# Recognizing the edge of a sheet on a HIT domain-containing protein

The exposed edge of a β-sheet poses a mixed chemical problem. Its backbone offers hydrogen bonds that water already satisfies, while the side chains around it range from oily to charged. A binder must cover the former kind without stranding the latter away from solvent. Here the target is a HIT domain-containing protein, the site is a strand with its neighboring loops and helices, and the binder is a 90-residue minibinder.

Target sequence: MFYILFCYYIKMNTLPNPIEGSLIFENKYLYVCLANFPITKGHSVVVWKEDVTDIHLLKRIEYEHLMDVVDQARNAILSTLGVEKVYLIYMDEVKHVHWHLVPRYDEEGFNVLTHNPKPLLDVSLAKDIIKHWKYLS

Starting binder sequence: MSYAEFRNSPKYAAALERFYAFAEELGVAPEDDAVFPVERFTGDDGREYFQLLARISATPERSAALHALGRVVDETEDEISFDGVPVRDD

This is the structural model for those sequences.
């Protein structure tokens, strides 16, 4: 029952709510949080709040703001974790604008597209990322 | 109520609107506003509350305005943090 219902919920065209304590950044238009099912430690998502089905439907100024936040979040993650790379992924079956920010660790044979995600267990990383967040001037 | 229930509630939406209105009074553009973690705490009355916290880039104008209102939680050379009014969990 619960497993089937949970899988059905995950397959619906909606994104899950942020887990308590996972929120990194939020304003009127978007939020950033740790992924509920991270692929790697520090995997985060940038989520557009309005129910827009694809990125090409955003107005120019909205797209620019979204990508400014993606850049800021990526830089904060790089600084927090000391990783050399953060993958930016917009390849999503959910009809709701969001980006995945996936830290890349030095692991031979790593493939982000096939790596098995795990439930988020430690939200404390969100506060560390917040401390390294630098606003673009 | 649960965090997920609160976050989807009219109370959260209203608290966010009041928080954005407060930020606008300080001259902070809506796209620059930030709402960071919602903190849960038990008040002196024994009731549960949620509180919004924002962290924004610091300017002399923002710093002066926020300090005049007594709402600064933390401040560095580059950033200033301030709180929103707690919202009761009822």
């Amino acid at each position: 029952m619960f497993y089937i219902l949970f899988c059905y919920y995950i397959k619906m065209n909606t994104l899950p709510n942020p887990i308590e304590g996972s929120l990194i950044f939020e304003n009127k238009y978007l939020y950033v949080c740790l992924a509920n099912f991270p692929i790697t430690k520090g995997h985060s998502v940038v989520v557009w709040k309005e129910d827009v089905t694809d990125i090409h439907l955003l107005k120019r100024i909205e797209y620019e703001h979204l990508m400014d936040v993606v850049d800021q979040a990526r830089n904060a993650i790089l600084s927090t974790l000391g990783v050399e790379k953060v993958y930016l992924i917009y390849m999503d079956e959910v009809k709701h604008v969001h980006w995945h920010l996936v830290p890349r660790y030095d692991e031979e044979g790593f493939n982000v597209l096939t790596h098995n995600p795990k439930p988020l267990l430690d939200v404390s990383l969100a506060k560390d990322i917040i401390k390294h967040w630098k606003y673009l001037s | 109520m649960s965090y997920a229930e609160f976050r989807n509630s009219p109370k959260y939406a209203a608290a966010l609107e009041r928080f954005y209105a407060f930020a606008e009074e300080l001259g902070v553009a809506p796209e620059d506003d930030a709402v960071f973690p919602v903190e849960r705490f038990t008040g002196d009355d024994g009731r549960e509350y949620f509180q919004l916290l924002a962290r924004i880039s610091a300017t002399p104008e923002r710093s002066a305005a926020l300090h005049a209102l007594g709402r600064v939680v933390d401040e560095t050379e580059d950033e200033i943090s301030f709180d929103g009014v707690p919202v009761r969990d009822d």

All structures and outcomes below are computed predictions, and none has been tested in the laboratory.

In the starting model, the binder's first strand pairs with the backbone of target E26. Its helices meet target N17 to E20 and E26 to K28, and its sheet reaches target I130 and Y135. Each step edits the running best, initially this design, and is compared with it.

## Step 1: R to Q at position 7, E to Q at position 31, V to H at position 35

Binder R7 rests on target P18 and forms a salt bridge with target E26. Binder E31 lies against target Y29 and H65, and binder V35 makes the backbone pairing with E26.

Predicted affinity decreases, and the edits are dropped. The variant cannot be placed reliably on the target, so its contacts are unknown and no single edit can be blamed.

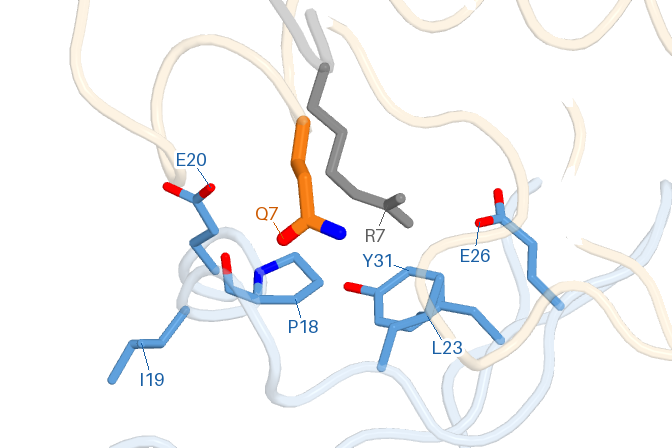
R to Q at position 7, with the variant laid onto the earlier pose, shows the old side chain in gray, the new in orange, and target residues including P18 and E26 in blue. Each close-up shows one of several predicted models, with close polar atoms joined by dashes; some don't hold up in repeat predictions, and the text doesn't count them.

## Step 2: V to H at position 35

This edit now comes alone, replacing the valine whose backbone bonds to target E26. Predicted affinity is essentially unchanged, and the starting design remains the running best.

Histidine keeps the bond, which uses only main-chain atoms, and adds packing against E26. The loss in step 1 therefore probably involves the other edits.

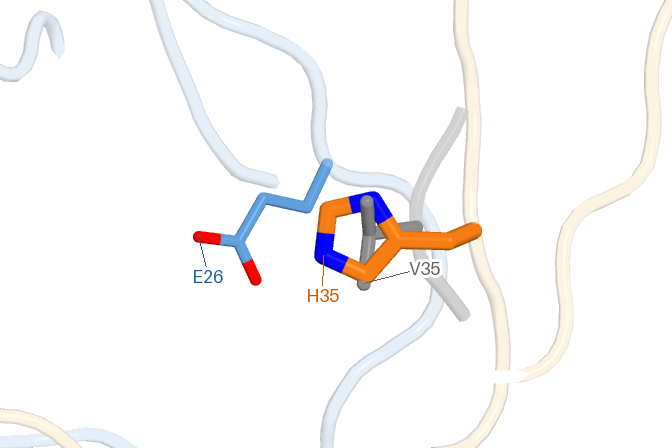
V to H at position 35 is shown beside target E26.

## Step 3: D to A at position 33, F to W at position 50, E to V at position 79

Binder D33 only grazes target F25 and N27, binder F50 has no persistent partner on the target, and binder E79 lies against target Y135.

Predicted affinity increases greatly, and all three edits enter the running best. Binder A33 skims target E26 and N27, W50 just reaches target E20, and V79 stays against Y135. Valine may suit the aromatic ring better, and shedding two carboxylates may lower the cost of displacing water, but the contributions cannot be separated.

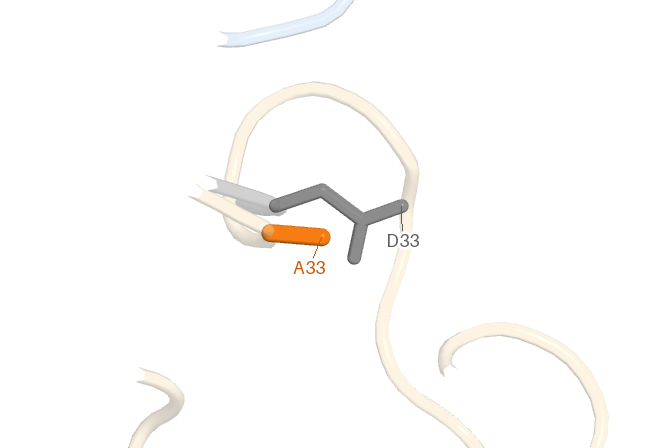
D to A at position 33 is shown with no target residue near enough to draw.

## Step 4: V to Y at position 35

Tyrosine replaces the strand valine paired with target E26. A large decrease in predicted affinity follows, so valine stays.

The tyrosine keeps the backbone pairing and adds both packing and another hydrogen bond to E26, while binder P37 gains target I130. However, binder F36 loses target I24 and F25. Since histidine is tolerated here in the starting design, the larger ring may be shifting the strand at its neighbor's expense.

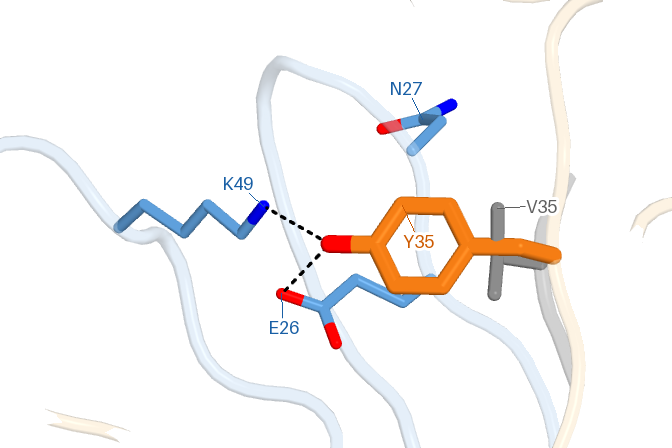
V to Y at position 35 appears with target E26, N27 and K49.

## Step 5: S to P at position 57

In the running best, binder S57 on the second strand makes no lasting contact with the target. With proline, predicted affinity increases, and the edit is carried forward.

P57 settles against target Y135, and binder A4 gains contact with target N17. Proline rings often pack well on aromatic side chains, a plausible source of the gain.

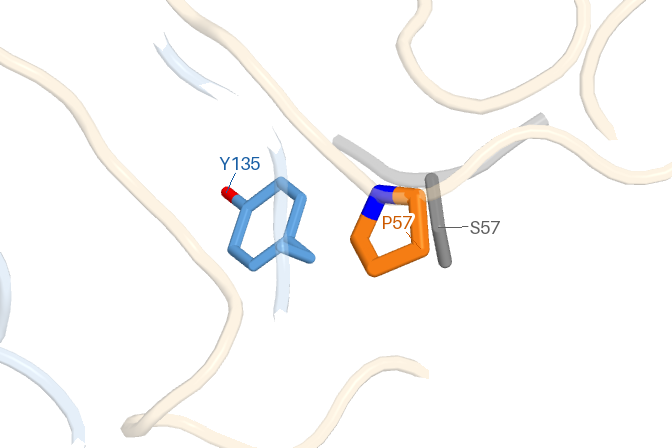
S to P at position 57 is shown next to target Y135.

## Step 6: Y to T at position 12, A to M at position 34, R to G at position 55

Binder Y12 hydrogen-bonds to target E26, and binder A34 touches target F25. Binder R55 lies on target I130, bonds to its backbone, and makes a backbone hydrogen bond with target Y135.

Predicted affinity decreases sharply, and the running best stands. T12 and G55 lose steady contact, while M34 touches both F25 and Y135. Binder F36 leaves target L23, I24 and F25, although binder N8, V35 and P37 gain contacts. Lost hydrogen bonds and a strand loosened by glycine could both contribute.

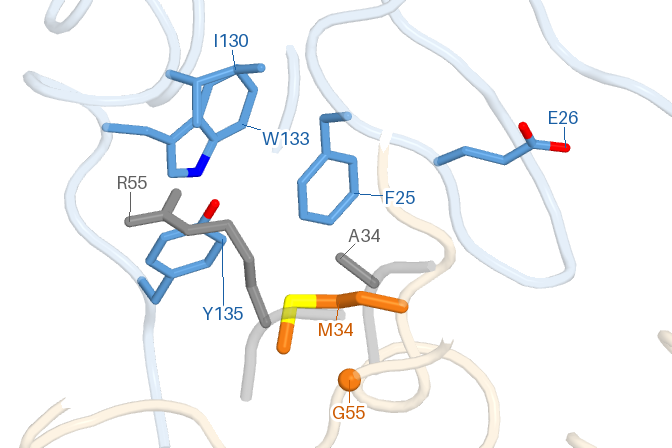
A to M at position 34 and R to G at position 55 appear with target F25, E26, I130, W133 and Y135.

## Step 7: E to D at position 31, F to Q at position 36, V to E at position 79

Binder E31 makes a backbone hydrogen bond with target N27 and touches target Y29 and H65. Binder F36 spans target L23 to E26 and I130, and binder V79 meets target Y135.

Together the edits greatly decrease predicted affinity, and none is kept. D31 loses Y29, Q36 retains only L23, and E79 adds a hydrogen bond to Y135. Other contacts rearrange, with binder L53 losing its packing on I130 and binder R55 its bond there. Putting a polar amide on a largely hydrophobic patch is a likely cost, though it is not tested alone.

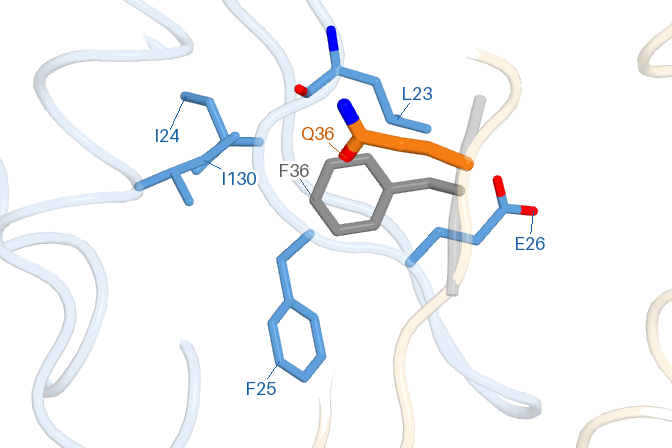
F to Q at position 36 is shown among target L23, I24, F25, E26 and I130.

## Step 8: L to Y at position 16

Binder L16, on the second helix, lightly brushes target E26 and K49. Predicted affinity decreases with tyrosine, and leucine is retained.

Y16 bonds to target K49 and the backbone of target N27 and K28, and leans on K28. Meanwhile binder Y12 loses its bond to E26, binder Y20 its bond to N27, and binder P37 its contact with target L23. The new ring seems to compete with existing interactions.

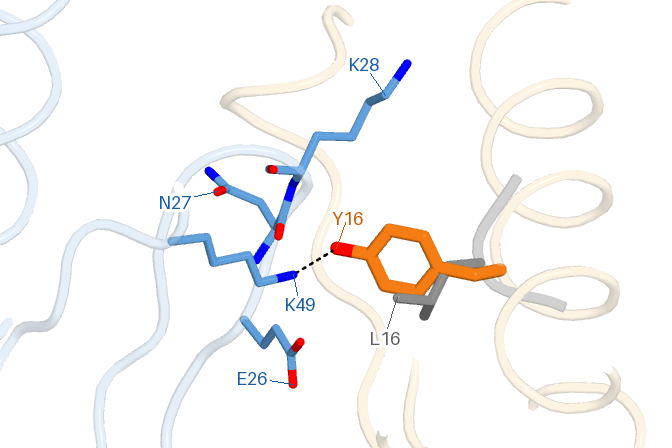
L to Y at position 16 appears with target E26, N27, K28 and K49.

## Step 9: D to F at position 78

Binder D78 sits in a loop, in marginal contact with target K134 and Y135. The edit brings a steep decrease in predicted affinity and is discarded.

F78 finds no stable partner. Binder D32 loses its backbone hydrogen bond with Y135, and binder F36 loses target L23 and E26. The effect looks indirect, perhaps because aspartate supports a loop shape that positions the sheet.

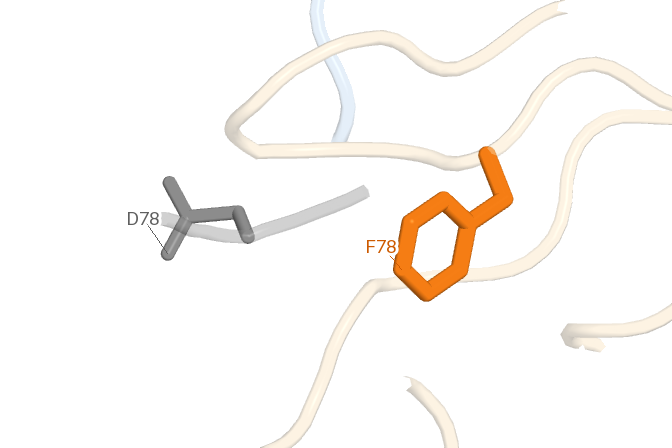
D to F at position 78 is shown with the old binder laid onto the new pose and no target residue within drawing range.

## Step 10: P to S at position 37

Binder P37, on the first strand, rests against target L23. Predicted affinity increases, and serine joins the running best.

S37 scarcely reaches L23. Binder Y12 gains packing on target E26, but binder A4 loses target N17 and binder F36 loses target L23 and I24. These contacts do not explain the gain. Removing proline's backbone constraint may let the strand relax.

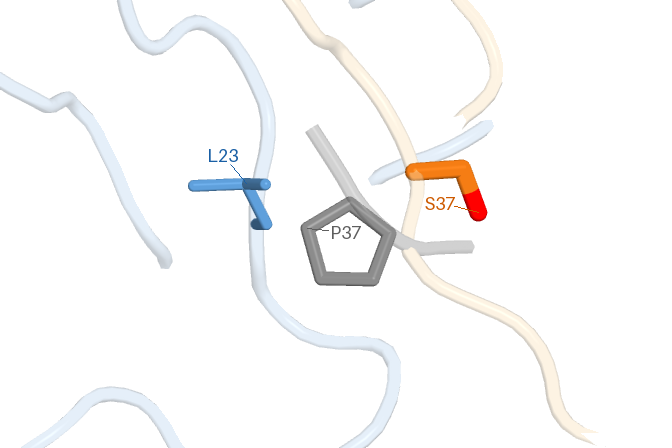
P to S at position 37 is shown near target L23.

## Step 11: Y to W at position 20

Binder Y20 lies against target N27 and K28 and hydrogen-bonds to their backbone. Predicted affinity holds about level, so tyrosine stays.

Tryptophan preserves the packing without the bonds, suggesting that they offer little advantage over bonds to water.

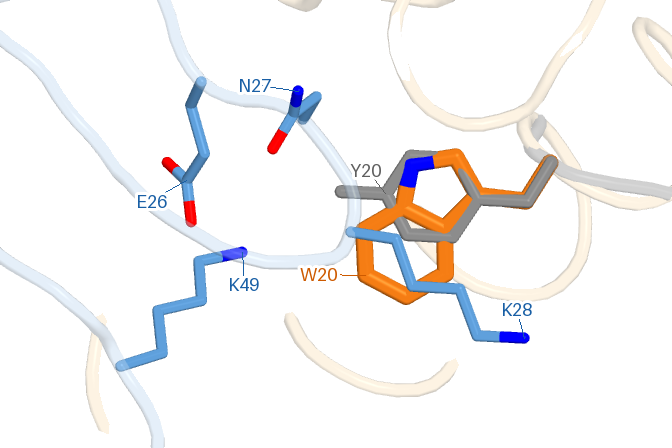
Y to W at position 20 appears with target E26, N27, K28 and K49.

## Step 12: P to W at position 57

Tryptophan replaces the proline that rests on target Y135. Predicted affinity decreases, and proline is kept.

W57 still touches Y135 and also reaches target S137. As proline outperforms both serine and tryptophan, its compact shape or rigid backbone probably matters more than reach.

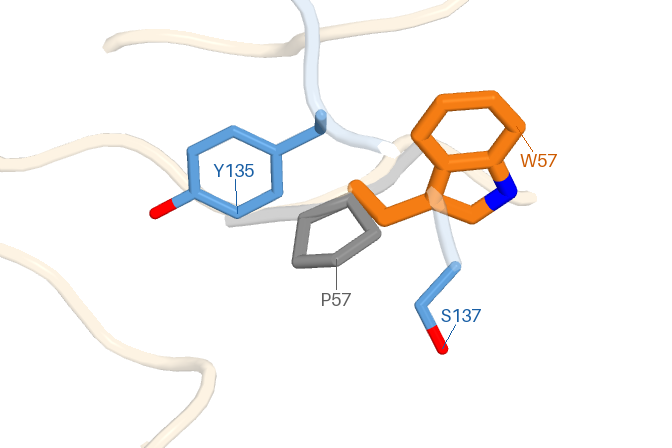
P to W at position 57 is shown with target Y135 and S137.

## Step 13: Y to V at position 20

Valine replaces the tyrosine that packs and bonds at target N27 and K28. There is little change in predicted affinity, and the running best stands.

V20 makes no sustained contact. Binder P30 loses target K28 and Y29, while binder A4 regains target N17. Even the packing at position 20 appears dispensable.

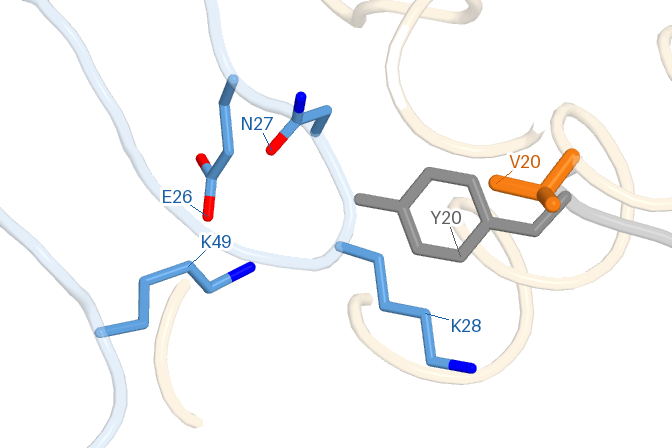
Y to V at position 20 appears alongside target E26, N27, K28 and K49.

## Step 14: A to S at position 34

Binder A34 sits against target F25. Predicted affinity stays much the same, and the edit is not adopted.

Serine keeps that contact and hydrogen-bonds to target Y135, while binder D32 stops packing there. The gain and loss may cancel.

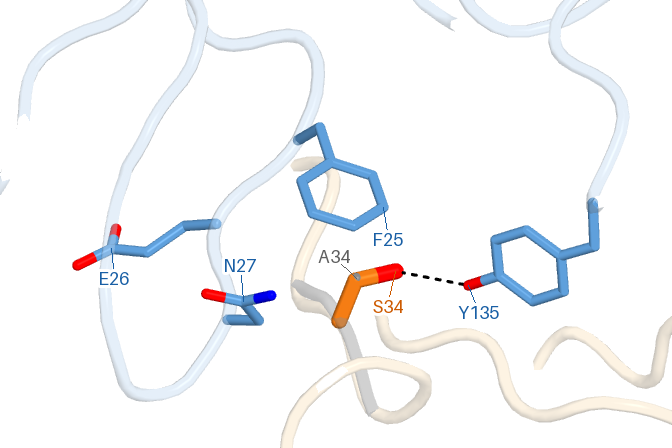
A to S at position 34 is shown with target F25, E26, N27 and Y135.

## Step 15: R to V at position 7

Binder R7 touches target P18 and pairs its charge with target E26. The edit leaves predicted affinity about where it is, and arginine remains.

V7 loses both interactions, and binder P30 loses target K28. The salt bridge seems to contribute little, as is common when water can solvate both charges.

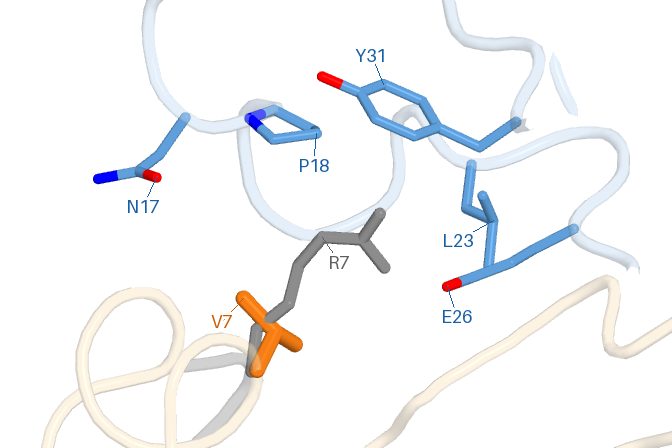
R to V at position 7 appears with target N17, P18, L23, E26 and Y31.

## Step 16: R to F at position 55

Binder R55 bonds to the backbone of target I130 and lies against target Y135. Predicted affinity is roughly unchanged, so the running best keeps arginine.

Phenylalanine gives up the bond but nestles among target F25, I130, W133 and Y135. Hydrophobic packing plausibly compensates, which the glycine of step 6 cannot do.

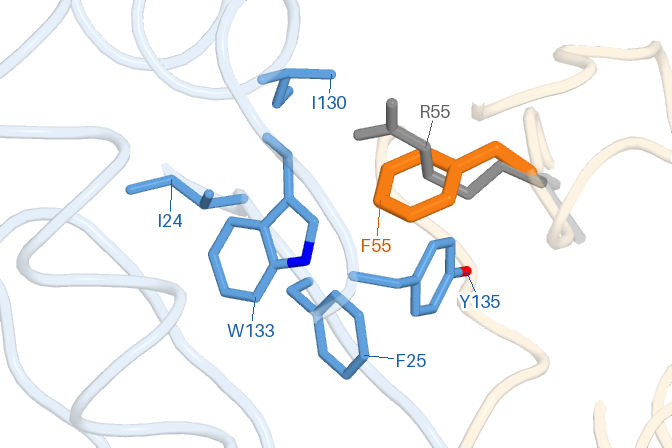
R to F at position 55 is shown among target I24, F25, I130, W133 and Y135.

## Step 17: A to Y at position 34

Tyrosine replaces the alanine touching target F25. No appreciable change in predicted affinity results, and alanine stays.

Y34 contacts target F25, N27 and Y135. The position apparently has room for small or large side chains without rewarding the added contact.

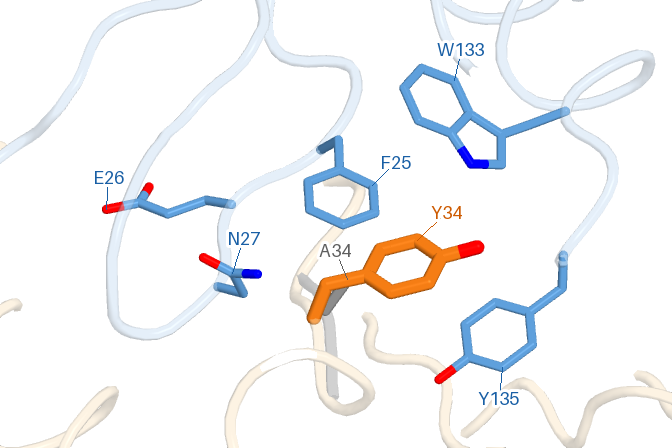
A to Y at position 34 appears with target F25, E26, N27, W133 and Y135.

## The resulting design

The best design overall comes from step 10, with predicted affinity greatly increased over the start. It carries D to A at position 33, P to S at position 37, F to W at position 50, S to P at position 57 and E to V at position 79.

Final binder sequence: MSYAEFRNSPKYAAALERFYAFAEELGVAPEDAAVFSVERFTGDDGREYWQLLARIPATPERSAALHALGRVVDETEDVISFDGVPVRDD

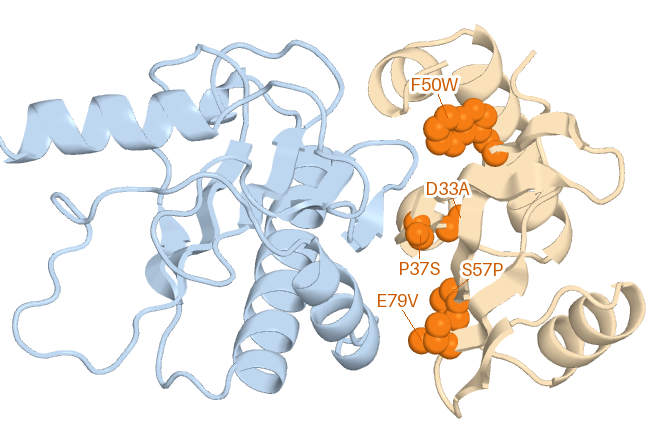
The whole final complex shows the target in pale blue, the binder in pale orange, and side chains that differ from the start as orange spheres.

## What this target wants from a binder

The predictions favor a strand paired with the backbone of target E26, supported by nonpolar packing on target F25, I130 and Y135. On the binder, valine or histidine suits position 35, and serine is preferred to proline at 37. Target Y135 is best met by proline at binder position 57. Valine at 79, alanine at 33 and tryptophan at 50 are favored as a group.

Binder F36, Y12 and E31 seem worth preserving, although they change only in combined edits. Position 55 accepts arginine or phenylalanine, both large enough to reach target I130 and Y135. Positions 7, 20 and 34 tolerate quite different side chains despite their modelled contacts.

The predictions disfavor tyrosine at binder position 16 or 35, tryptophan at 57 and phenylalanine at 78, and less certainly glutamine at 36 and glycine at 55. None of the single edits that install a large aromatic ring increases predicted affinity, and several disturb contacts elsewhere, so fit appears to count for more than added bulk.